Mutating a nanobody against a DUF5678 domain-containing protein

The target was a bacterial DUF5678 domain-containing protein.

Target sequence: MQTMSMSSDFDLTAFAEKAERIYAERYKADFEKLYHGKIVAIEPESGECFLGDSKMAAAISAKKRFPGGVFHFIRVGHQAMYKRR

Starting nanobody sequence: EVQLVESGGGLVQTGGSLRLSCTASGSTFSNLIMGWYRQVPGTQYELVAGITPGGSTVYEDSVKGRFTISRDNAKNTLYLQMNSLKPEDTGMYYCAGISSTTGKTSWGQGTQVTVSS

Predicted complex (target, then binder):
């Protein structure tokens, strides 16, 4: 059981895969419509996300919330903007 | 579920300022990823600005430096301060919230912003 470390000692591939699942399940469909081209940082333990106009901006915000945390970064796809309902 | 109501739109001259508000009810506002979107009738919505529960922000390039998104979790309210308004900022402005726990999106009904030359 992984309990104490968010460092490179953990399986970073497993962390990235968990973050991708969180993104796909919670955010992807709406973010591709609503936040196209923006950067998302996912903290996989909490599932919390952070948005930025750049990777650095998202990372600064994520580290402010989770000092010492490990984050996975995703660029939101190029979905067309959502039409008015 | 959450219900969103926008206010603060109106008619303003070029160079003017407006402050939009979006008040949430029915769910925990502090867990919402909030954004402002705008549309001229017959066109696609475009993102204006977004803000996460943790306070990270994004802006459309054409509004950077003129518009500021903010939130007050105690009042369940999202704001958009719009300064140095231009005629091309004219449109219907909507707030939208995405739940960070369920991913469900809620939209407001919109508030009209008209910038005259």
């Amino acid at each position: 059981m992984q309990t104490m470390s968010m460092s490179s000692d953990f399986d970073l591939t497993a962390f990235a895969e968990k973050a991708e699942r969180i993104y796909a399940e919670r955010y992807k469909a709406d973010f591709e419509k609503l936040y196209h081209g923006k950067i998302v940082a996912i903290e996989p333990e909490s599932g919390e996300c952070f948005l930025g106009d750049s990777k650095m901006a998202a990372a600064i915000s994520a580290k402010k919330r989770f000092p010492g945390g490990v984050f996975h970064f995703i660029r939101v796809g190029h979905q067309a903007m959502y039409k008015r309902r | 579920e959450v219900q969103l109501v926008e206010s603060g739109g109106g008619l303003v001259q070029t160079g003017g300022s407006l402050r939009l508000s979006c008040t949430a009810s029915g769910s925990t506002f502090s867990n919402l990823i909030m954004g402002w979107y705008r549309q001229v009738p017959g066109t696609q919505y475009e993102l204006v600005a977004g803000i996460t529960p943790g306070g990270s922000t994004v802006y459309e390039d054409s509004v950077k430096g003129r518009f500021t998104i903010s939130r007050d979790n105690a009042k369940n309210t999202l704001y958009l301060q719009m300064n140095s308004l231009k005629p091309e900022d004219t449109g219907m402005y909507y707030c939208a919230g995405i739940s960070s726990t369920t991913g469900k999106t809620s939209w407001g009904q919109g508030t009209q912003v008209t910038v005259s030359s």

Nothing was measured at the bench: every structure was predicted, and every effect was judged from the computed interface.

The first mutant, Y59L+S100P, changed two nanobody residues that hydrogen-bonded through their backbones, Y59 in CDR2 to target K38 and D53, and S100 in CDR3 to target R26 and Y27. It was predicted to bind worse, so the starting design remained the template. No reliable complex emerged. Proline may have distorted CDR3, but the two mutations' effects could not be separated.

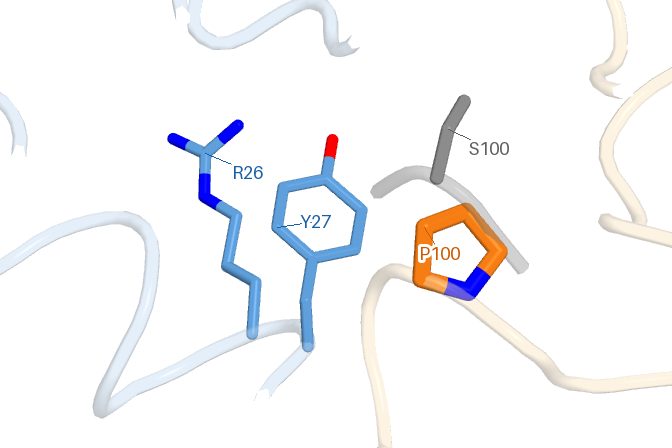
S100P beside target R26 and Y27, with the old side chain gray, the new one orange and target residues blue. Each close-up shows one of several predicted models, with close polar atoms joined by dashes; a bond that most other predictions lack is treated as absent in the text.

G103D put a carboxylate on a CDR3 glycine that only grazed target R26 and D30. The mutation was expected to hurt. The mutant's placement was uncertain, though repulsion from target D30 or the loss of glycine's flexibility would be plausible causes.

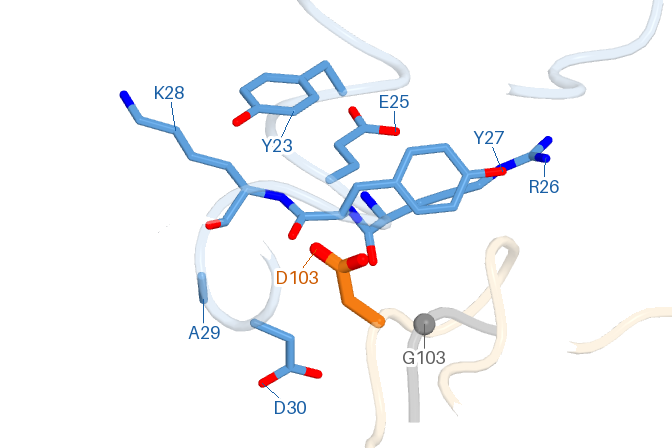
G103D laid onto the earlier design's pose, near target R26, Y27 and D30.

In CDR2, T52P replaced a threonine that lay against target F50 and L51. The modelled interaction got stronger, and this mutant became the template. Proline kept the L51 contact, while contacts elsewhere shifted toward CDR3: nanobody I98 met target Y35, S100 formed a backbone-to-backbone hydrogen bond with target C49, and the T101 backbone bonded to target R26. In CDR1, I33 lost target Y27 and C49, and M34 lost its backbone bond to target Y35. A stiffer CDR2 may have seated the whole nanobody a little differently.

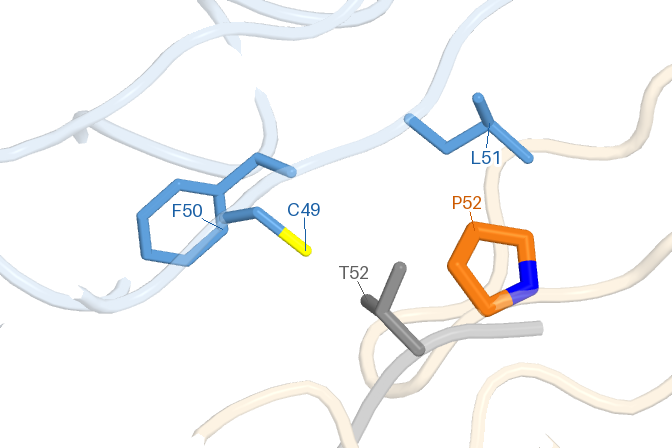
T52P with target C49, F50 and L51.

S56R lengthened a CDR2 serine at the fringe of target L51, A57 and S61. It was predicted to be severely damaging. With no dependable structure to inspect, the likeliest guess was that a long, charged side chain did not fit this partly nonpolar spot.

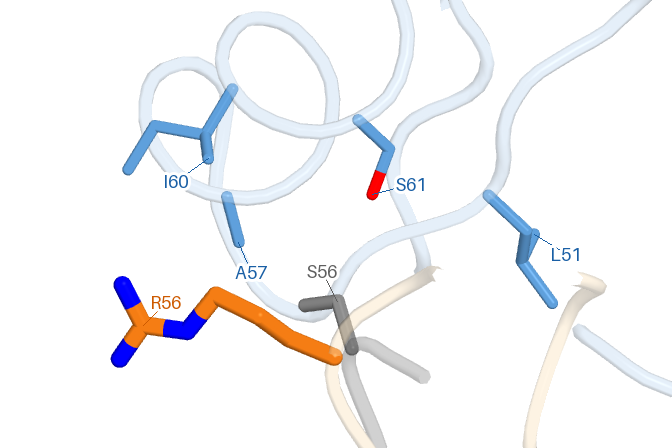
S56R superimposed on the earlier design's pose, with target L51, A57, I60 and S61.

T105G removed the CDR3 side chain at a position that hydrogen-bonded to target D30. This mutant was predicted to bind far worse and could not be placed with confidence. Losing a polar partner for the aspartate and loosening the loop could both have contributed.

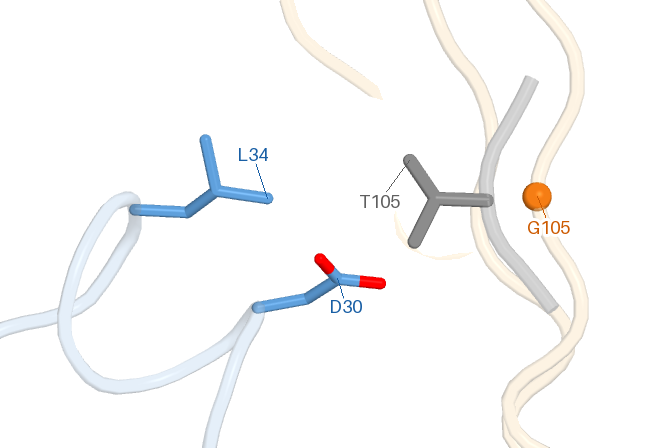
T105G near target D30 and L34.

S99R altered a CDR3 serine that made only glancing contact with target Y27. The modelled interaction got much weaker, leaving no trustworthy binding mode. So slight a contact did not explain the loss; perhaps the loop needed a small residue here to hold its shape.

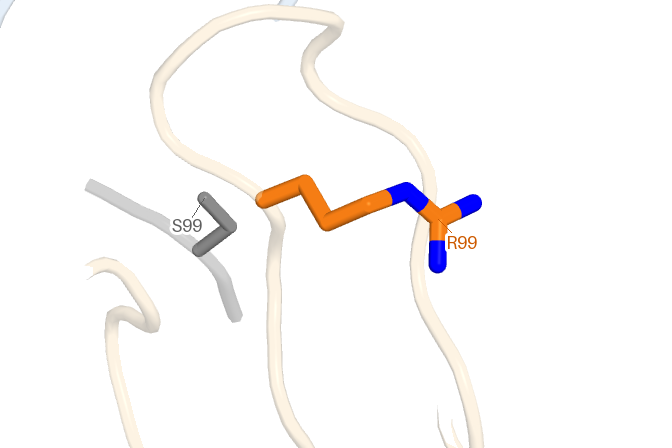
S99R, with no target residue close enough to be drawn.

Next door, S100L changed the serine whose backbone now bonded to target Y27 and C49. It was expected to hurt badly. The complex was too uncertain to interpret, and the old contacts offered no clear reason, since leucine could in principle make the same backbone bonds.

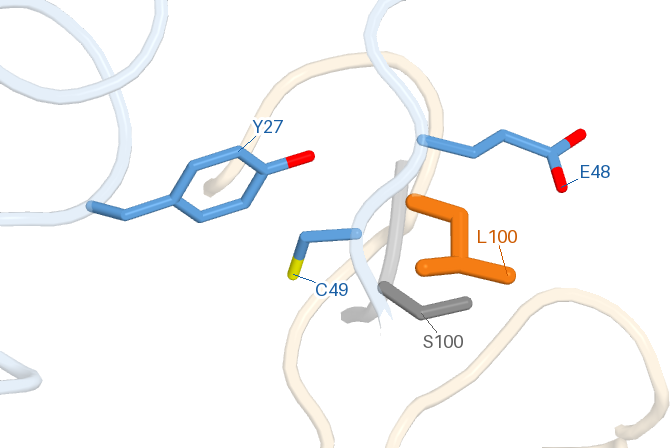
S100L with target Y27, E48 and C49.

G54L+S100T changed that serine again, together with a CDR2 glycine that just brushed target K64. The pair was predicted to be advantageous, and both mutations entered the template. Nanobody L54 hydrogen-bonded through its backbone to target S61 and leaned on target R65. T100 kept both backbone bonds and also packed against target C49. Either the new hold on the target helix or a snugger CDR3 could have accounted for the gain, as neither mutation was tried alone.

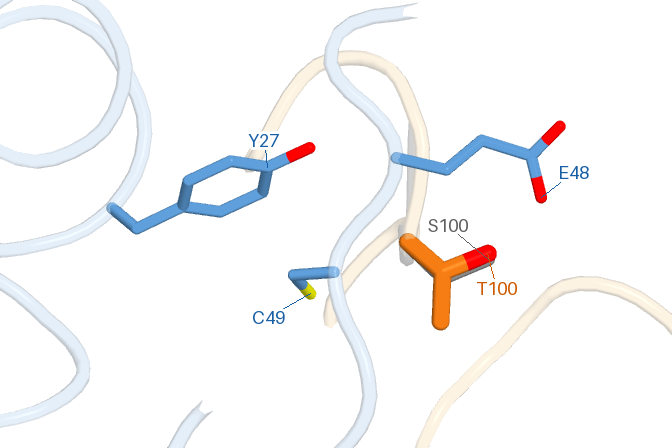
S100T with target Y27, E48 and C49.

G55W placed an indole on a CDR2 glycine that scarcely reached target S61. The mutant was predicted to bind much worse. No convincing arrangement was found, and the turn may have had trouble accommodating so large a replacement for glycine.

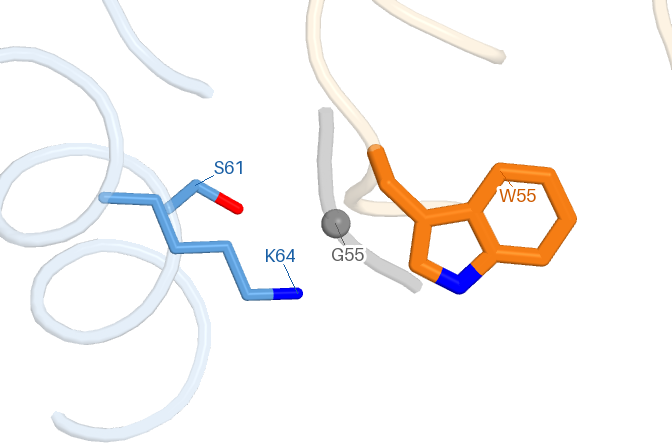
G55W near target S61 and K64.

G55Q gave the same glycine, still at the edge of target S61, a slimmer, polar side chain. This was predicted to be damaging, though less so than tryptophan. Glutamine found no stable partner. Nanobody P52 gained packing against target L51, while L54 traded its backbone hydrogen bond to target S61 for simple packing. Together, the two mutants suggested that glycine supported a loop conformation that presented this bond.

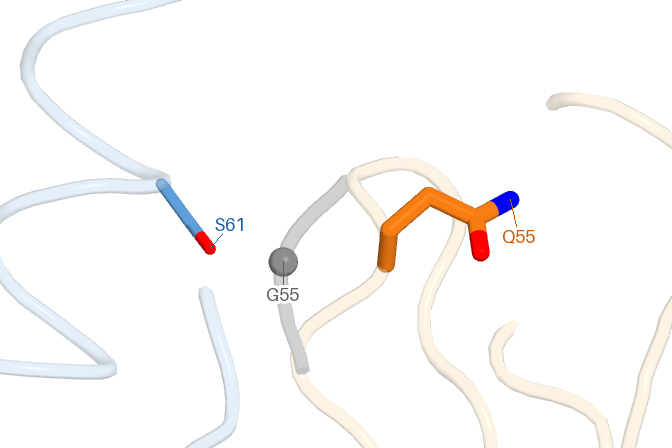
G55Q beside target S61.

V58I added a methylene group to a CDR2 valine resting against target Y35, K38 and D53. It was expected to help and was carried into the template. Isoleucine kept K38 and D53 but exchanged Y35 for target L51. The slightly longer branch probably made a better hydrophobic fit with that strand leucine.

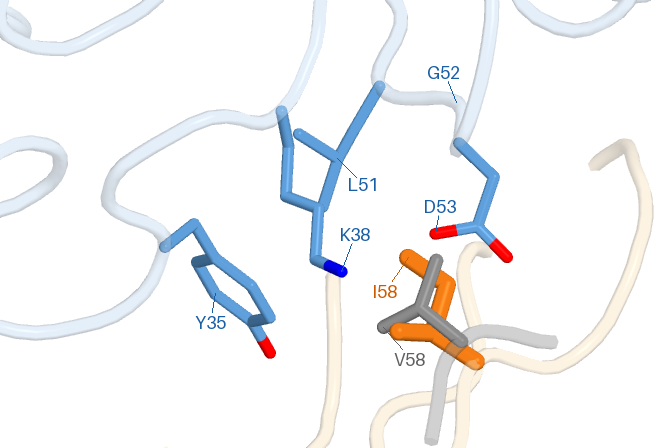
V58I among target Y35, K38, L51, G52 and D53.

P52V replaced the CDR2 proline, which by now touched target L51 only lightly. The modelled interaction became far weaker, and the nanobody had no well-defined position. Valine resembles the original threonine in shape, so proline's advantage over both probably came from its constraint on the backbone more than from hydrophobic contact.

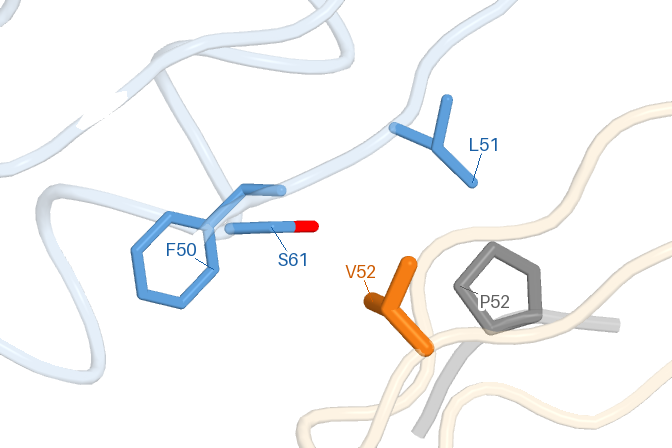
P52V with target F50, L51 and S61.

In CDR3, I98Y changed an isoleucine nestled against target F31, L34 and Y35. The mutation was predicted to be highly damaging. No reliable contacts could be read, but a long, rigid phenol was probably a poor fit for a hydrophobic patch that suited a compact aliphatic group.

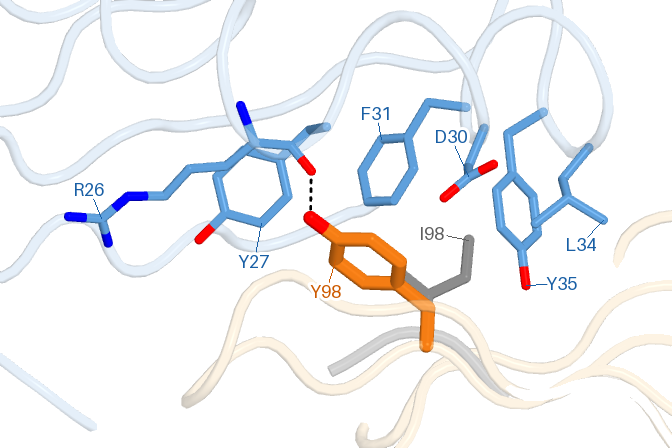
I98Y with target residues including Y27, F31, L34 and Y35.

T100R returned to the CDR3 threonine that bonded through its backbone to target Y27 and C49 and packed against the latter. It was predicted to be tolerated, with no real gain, so the template kept threonine. Arginine preserved those contacts, formed a salt bridge with target E48 and lay along target F50, but it also approached the positive charge of target R65. Attraction and repulsion may have cancelled. Its fit also argued against size alone as the trouble with leucine, although that had been tried in an earlier template.

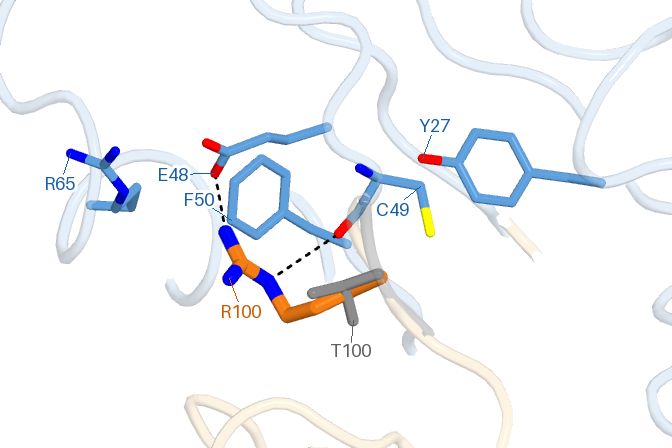
T100R with target Y27, E48, C49, F50 and R65.

I33L moved the branch point of a CDR1 side chain in contact with target F31, Y35 and L51. The mutant was predicted to bind about as well as the template and was not adopted. Leucine reached the same partners, although nanobody I98 lost touch with target L34. Either aliphatic shape apparently served here.

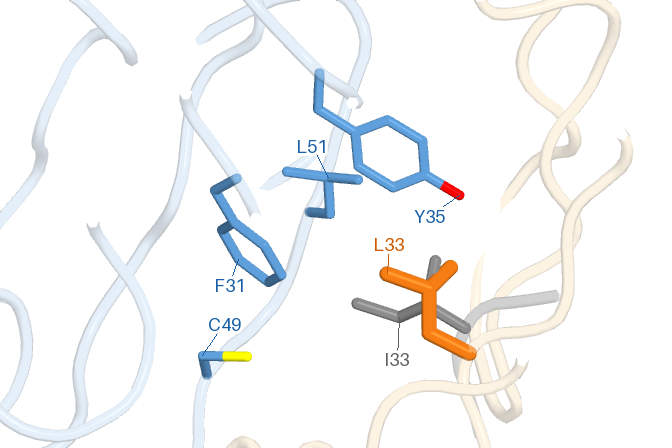
I33L with target F31, Y35, C49 and L51.

T101V swapped a hydroxyl for a methyl on a CDR3 residue that rested on target E48 and bonded through its backbone to target R26 and Y27. The modelled interaction was essentially unchanged, and the template stayed as it was. Valine retained all these contacts, implying that the hydroxyl contributed little.

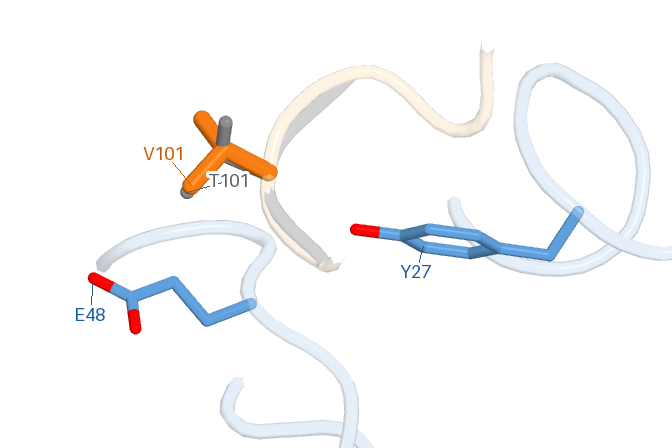
T101V beside target Y27 and E48.

The best design overall was T52P+G54L+V58I+S100T, which had a confidently modelled interface and was predicted to bind far better than the starting nanobody.

Final sequence: EVQLVESGGGLVQTGGSLRLSCTASGSTFSNLIMGWYRQVPGTQYELVAGIPPLGSTIYEDSVKGRFTISRDNAKNTLYLQMNSLKPEDTGMYYCAGISTTTGKTSWGQGTQVTVSS

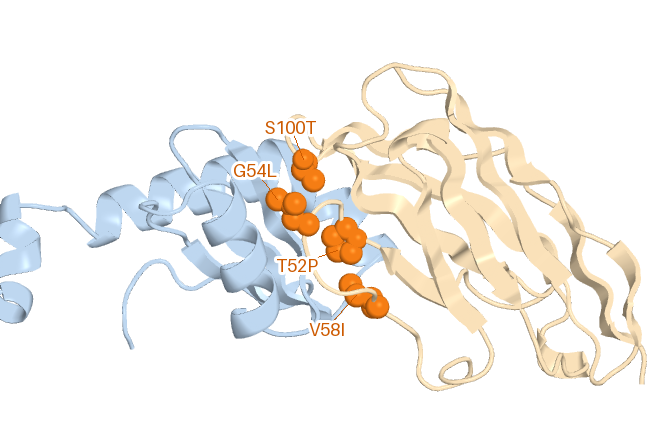
The whole final complex, with the target pale blue, the nanobody pale orange and the side chains that differ from the start as orange spheres.

For this target, the predictions favored a binder that covered the hydrophobic surface of target F31, L34, Y35 and L51 with medium-sized aliphatic side chains: isoleucine or leucine at nanobody position 33, and isoleucine at 58 and 98. Framework Y37, L47 and W107 completed that cover, though they were never varied. Alongside it, the backbone of CDR3 positions 100 and 101 hydrogen-bonded to target R26, Y27 and C49. Threonine or arginine suited 100, threonine or valine suited 101, and threonine at 105 supplied a partner for target D30. In CDR2, the preference was for proline at 52 and glycine at 55, with leucine at 54 supported only in combination with T100.

The predictions disfavored arginine in place of the small serines at nanobody positions 56 and 99, tyrosine at 98, leucine at 100, aspartate at 103, glycine at 105 and the Y59L+S100P pair. They also warned against treating light contact as spare room, since P52, G55, S56, S99 and G103 hardly met the target, yet each was predicted to bind better than the replacements tried.